# Designing a minibinder for an ArsR family regulator

The target is an ArsR family transcriptional regulator from Bacillota.

Target sequence: MRKCKFRMSKIASEFKKCKGAFIALGDETRQQIILALLESDCRGIRVGEITEKTNLSRPAVSHHLKILKEAGIINMRREGTKNYYFVDADQSQWKRILELVQLIYKAACDIKENDSRKEEPW

Starting binder sequence: PITRQERAAILAILALIRFAQFIANGKEVDPDDRRKVLRILARIFDDEVDEDDEEELREINRRLERRARQ

Here is the predicted structure of the unmutated complex.
């Protein structure tokens, strides 16, 4: 119980740091957009191509791209008047989320080990 | 450009989010897909992901997207 309380407190703290990213990622349309970006050229794709791949209106795609970019999930590169959107994995919220997932995974493994050798009142 | 390791991590994260959303809505998660994502996740943490792992994650995400649209 004490070990579980400490692990849950740390996981809760790290989850709070990821809250904005999870809000951005929790929408089914934004998940669809991210998958489209991951299947495209690493140089990025424009709003028009995203509308074709997702069958979404241009205003809807633009709205969701703004949310994703402000959350640190994607980035944008400009070439002249053209904006190219891409998933940005470097120094991004993706690394923070992966670290949280790893913390949860390790906590589950530690529970199994402790159950085999120790009896804790908690 | 993002690496295979980074793509696999992102694909695994998206799959985990969709699993949680299905469960929250009272829907079942395919046990084979759950097992595969967890196995590949362990390989991601050990820096052992390969091209087959990435393709498997892409197939899982395509199945989840189709289910979400039903």

All structures and outcomes here are computed rather than measured, so every statement about binding is a prediction from a modeled interface.

## Helices 1 and 2 and the target's nonpolar surface

The I10P variant is predicted to be a better binder than the starting design. In binder helix 1, Ile10 packs against the target's Leu38 and Trp94. Proline keeps both and adds the target's loop residues Val87 and Ala89, although some contacts elsewhere are lost. Proline often disrupts helices, but its compact ring seems to suit this spot. This design becomes the template, the sequence on which further replacements are made.

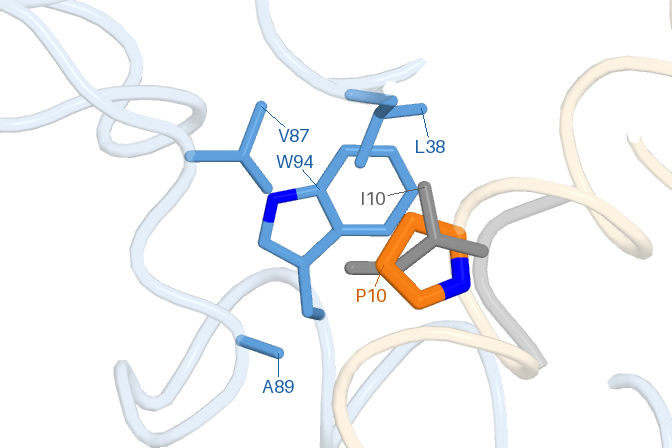
I10P beside the target's Leu38, Val87, Ala89 and Trp94, with the old side chain gray, the new one orange and target residues blue. Dashes in these pictures mark polar contacts in a single prediction; only those that persist from model to model count as bonds in the text.

One would expect I13Y/A42L to bind far more weakly than the template. Binder Ile13 lies against the target's Trp94, Ile97 and Leu98, while Ala42, in helix 2, only grazes the target's Tyr105. The variant has no reliable modeled placement. Tyrosine may crowd a snug site, but either replacement could be responsible.

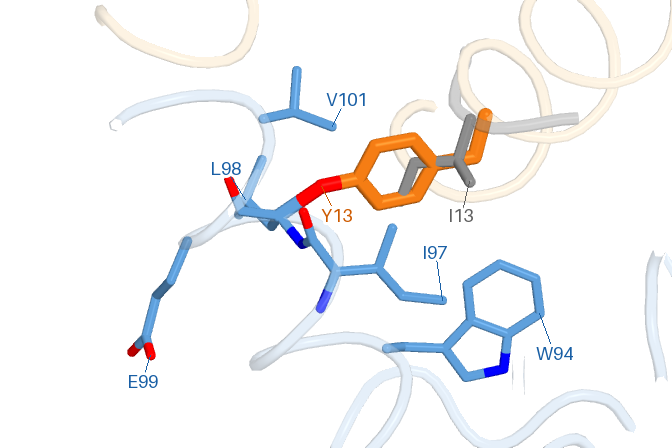
I13Y with the target's Trp94, Ile97, Leu98, Glu99 and Val101.

L38M in the binder produces about the same predicted binding as the template. The binder's own Leu38, in helix 2, has no lasting target contact. The longer methionine reaches the target's Tyr105 without evident benefit, so the template stays.

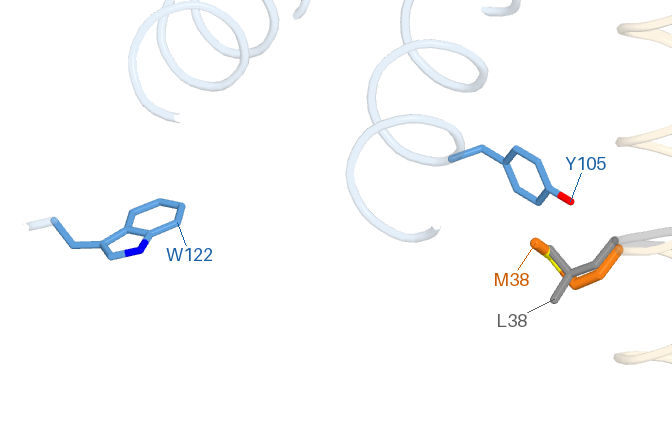
Binder L38M with the target's Tyr105 and Trp122.

The P10S/I17V pair reduces predicted affinity. Binder Ser10 still meets the target's Leu38 and Trp94 but gives up Val87 and Ala89. Val17, like the isoleucine before it, touches the target's Phe22 and Leu25. Both replacements remove nonpolar surface, which plausibly loosens the fit, though their effects cannot be separated.

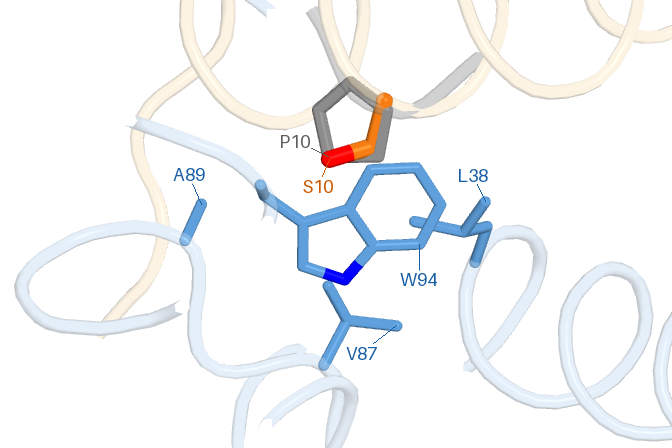
P10S with the target's Leu38, Val87, Ala89 and Trp94.

The F19M/A42P variant is predicted to be a better binder than the template. Binder Pro42 rests against the target's Tyr105, which alanine hardly reached, and proline rings often pack well on aromatic rings. Position 19, in helix 1, makes no persistent target contact with either side chain. The new packing is a reasonable explanation, but neither replacement is tested alone. Both enter the template.

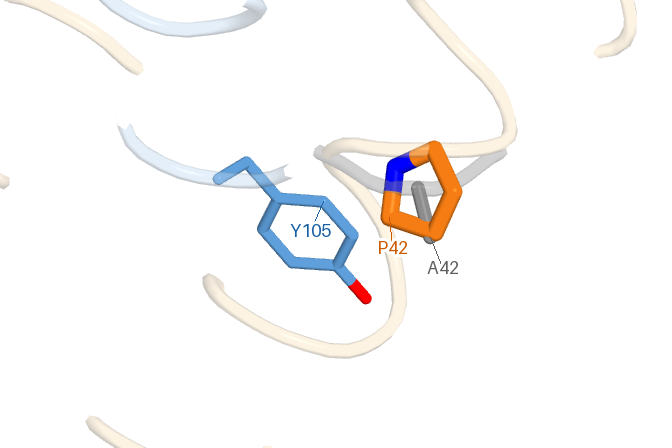
A42P with the target's Tyr105.

## Around the target's Gln31 and Tyr105

One would expect E65L/A68H to bind about as tightly as the template. In binder helix 3, Leu65 keeps glutamate's contact with the target's Leu35 and adds Gln31, while His68 loses alanine's faint touch on the target's Glu28. Binder Arg18 also trades its hydrogen bond to Gln31 for a salt bridge with Glu28. These shifts may cancel, and neither replacement is kept.

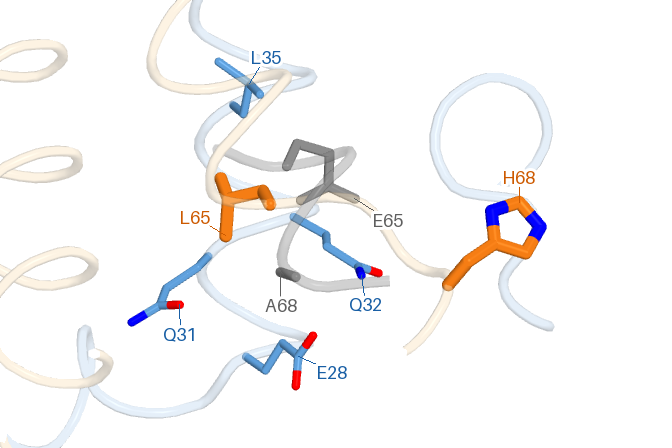
E65L/A68H with the target's Glu28, Gln31, Gln32 and Leu35.

R18H/F45L produces far looser predicted binding than the template. Arg18, in binder helix 1, hydrogen-bonds to the target's Gln31. Phe45, in helix 2, spreads over the target's Leu98, Val101, Gln102 and Tyr105. With both shortened, the model cannot settle on a bound arrangement, and the loss cannot be divided between them.

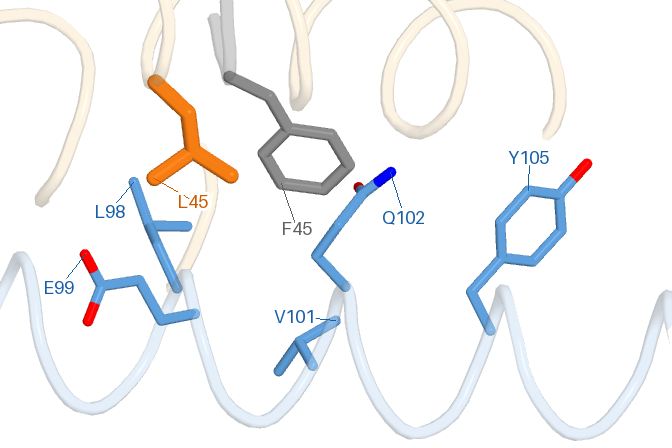
F45L with the target's Leu98, Glu99, Val101, Gln102 and Tyr105.

The F45D replacement alone sharply reduces predicted affinity. Of phenylalanine's partners on the target, aspartate retains only Gln102. A small, charged side chain is a poor cover for this largely nonpolar patch, and new polar contacts elsewhere apparently cannot compensate.

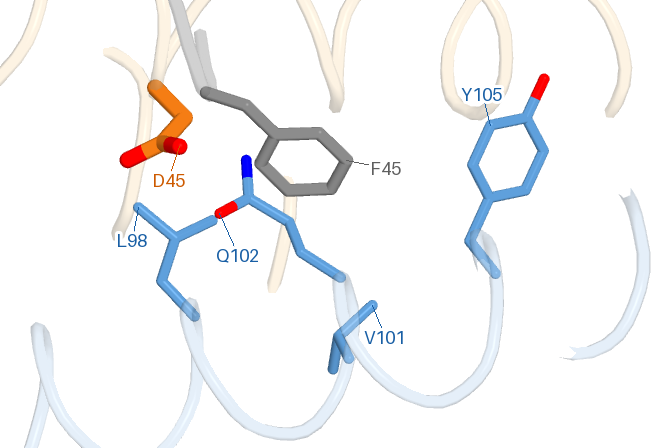
F45D with the target's Leu98, Val101, Gln102 and Tyr105.

The L16F variant is predicted to be about as good a binder as the template. Leu16, in binder helix 1, just brushes the target's Val101, and phenylalanine finds no stable partner. Extra bulk seems to offer little at this margin, so leucine stays.

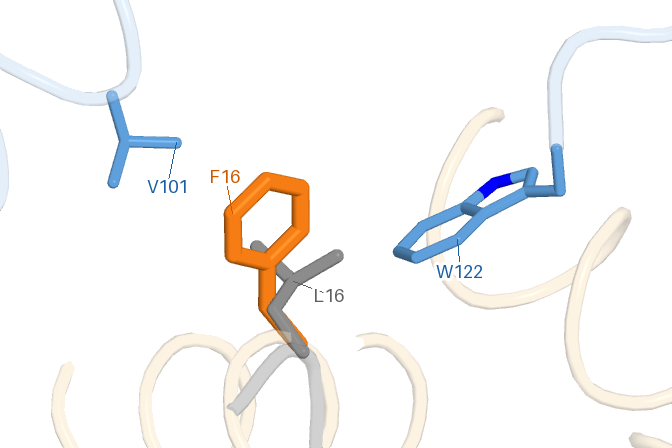
L16F with the target's Val101 and Trp122.

One would expect R18S to bind more weakly than the template. Binder Ser18 loses arginine's hydrogen bond and packing with the target's Gln31. Serine can form hydrogen bonds, but it is probably too short to do so here.

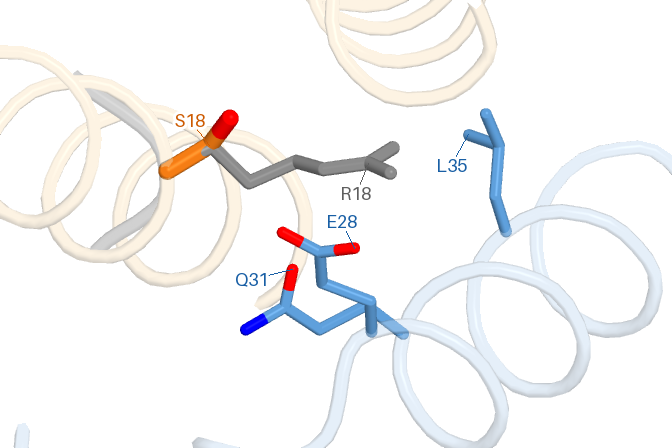
R18S with the target's Glu28, Gln31 and Leu35.

R18A also produces looser predicted binding than the template. Alanine scarcely touches the target's Gln31 and has no polar group to offer. Together with the serine result, this suggests that binder position 18 needs a long polar side chain.

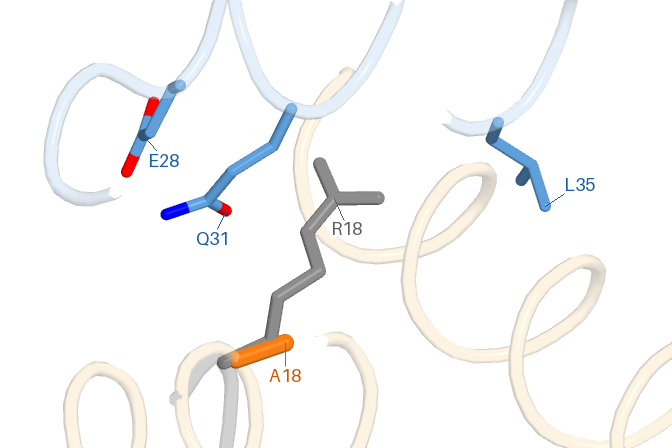
R18A with the target's Glu28, Gln31 and Leu35.

## The target helix from Glu28 to Glu39

The R58K replacement is roughly neutral for predicted affinity and is not kept. Arg58, in binder helix 3, donates a hydrogen bond to the backbone of the target's Leu38. Lysine makes only glancing contact with that residue and Glu39, so the bond appears to contribute little.

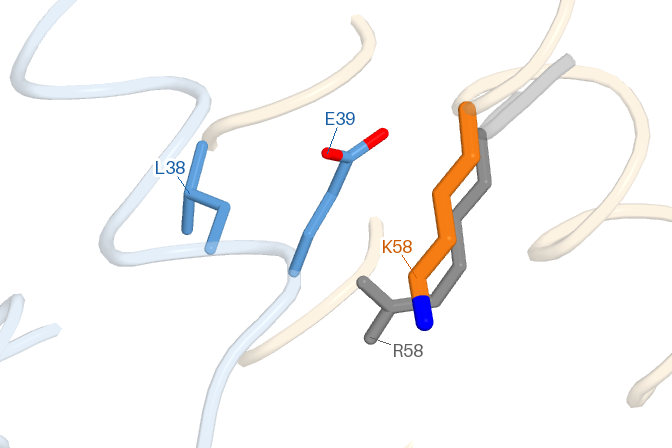
R58K with the target's Leu38 and Glu39.

The Q21N/E65N variant is predicted to match the template, which remains unchanged. In binder helix 1, Gln21 hydrogen-bonds to the target's Gly26 backbone and Gln31, whereas the shorter asparagine reaches only Gln31. Binder Asn65 still packs against the target's Leu35. A new salt bridge from binder Arg58 to the target's Glu39 may offset the lost bond.

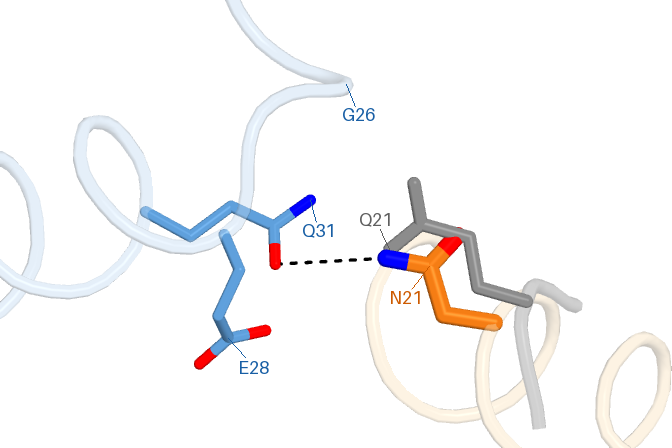
Q21N with the target's Gly26, Glu28 and Gln31.

One would expect P10N/R62P to bind far more weakly than the template. The pair removes binder Pro10 from the target's Leu38, Val87 and Trp94, along with binder Arg62's salt bridge to the target's Glu39. No dependable complex emerges. Asparagine may be too polar for its site, proline may distort helix 3, or both.

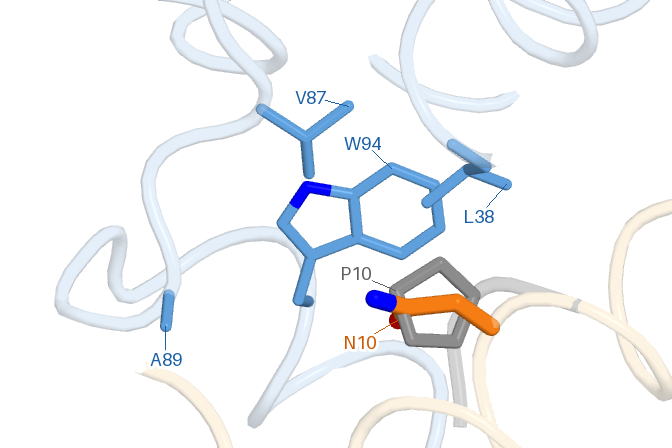
P10N with the target's Leu38, Val87, Ala89 and Trp94.

R58F produces tighter predicted binding than the template. Phenylalanine gives up arginine's backbone hydrogen bond and instead lies across the target's Leu35, Leu38 and Glu39. Binder Arg7 takes over the bond to Leu38, and binder Arg18 gains a salt bridge with the target's Glu28. Since lysine at position 58 changes little, the gain likely comes from covering the leucines with a broad nonpolar ring. This design becomes the template.

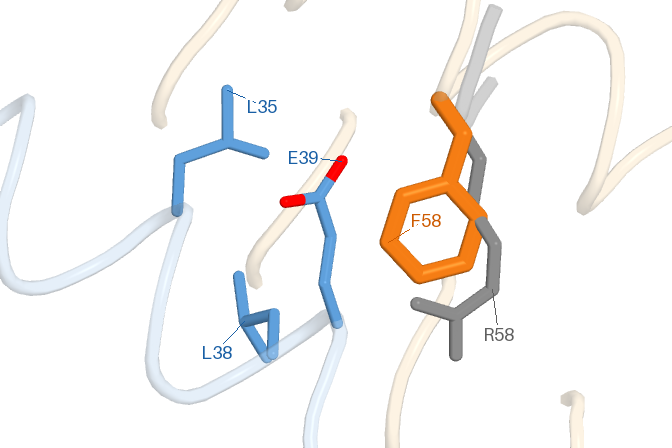
R58F with the target's Leu35, Leu38 and Glu39.

The L14T/R18Y pair greatly reduces predicted affinity. In binder helix 1, Leu14 packs against the target's Gln31 and Leu35, whereas threonine only skims Ile34, Leu35 and Trp94. Binder Tyr18 packs on Gln31 and Leu35 but lacks arginine's hydrogen bond and salt bridge. Binder Ile13 and Ile17 also lose contacts, suggesting that the helix sits less well, though neither replacement can be singled out.

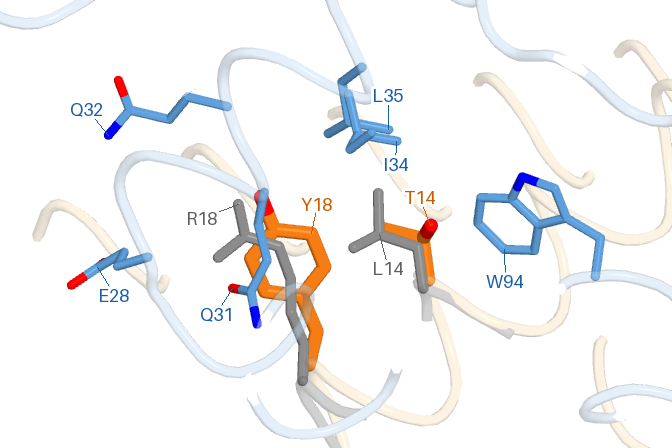
L14T/R18Y with the target's Glu28, Gln31, Gln32, Ile34, Leu35 and Trp94.

## The whole interface

The best design carries I10P/F19M/A42P/R58F. It has a confidently modeled interface and is predicted to bind far better than the starting design.

Final binder sequence: PITRQERAAPLAILALIRMAQFIANGKEVDPDDRRKVLRILPRIFDDEVDEDDEEELFEINRRLERRARQ

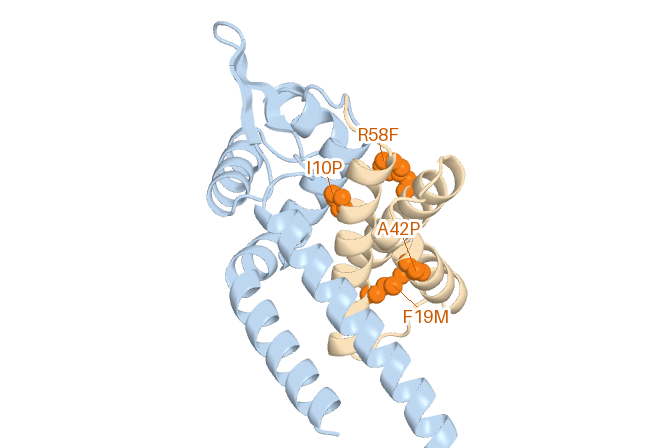
The final complex, with the target pale blue, the binder pale orange and side chains that differ from the start as orange spheres.

The predictions favor nonpolar coverage by all three binder helices. Helix 1 supplies a compact proline at position 10, beside the target's Leu38, Val87, Ala89 and Trp94. It also keeps aliphatic side chains at 13, 14 and 17, although these are only ever replaced in pairs of replacements. Helix 2 needs a large nonpolar side chain, here Phe45, over the target's Leu98, Val101 and Tyr105, with Pro42 a possible help. Helix 3 does best with an aromatic ring at 58, over the target's Leu35 and Leu38.

Among polar residues, the clearest preference is for binder Arg18, which reaches the target's Gln31 and Glu28. Binder positions 16, 21, 38, 65 and 68 tolerate the replacements tried, with no predicted gain. The predictions argue against aspartate at 45 and short side chains at 18. Less certainly, since the evidence comes from pairs, they also discourage polar residues at 10 or 14, tyrosine at 13 and proline at 62.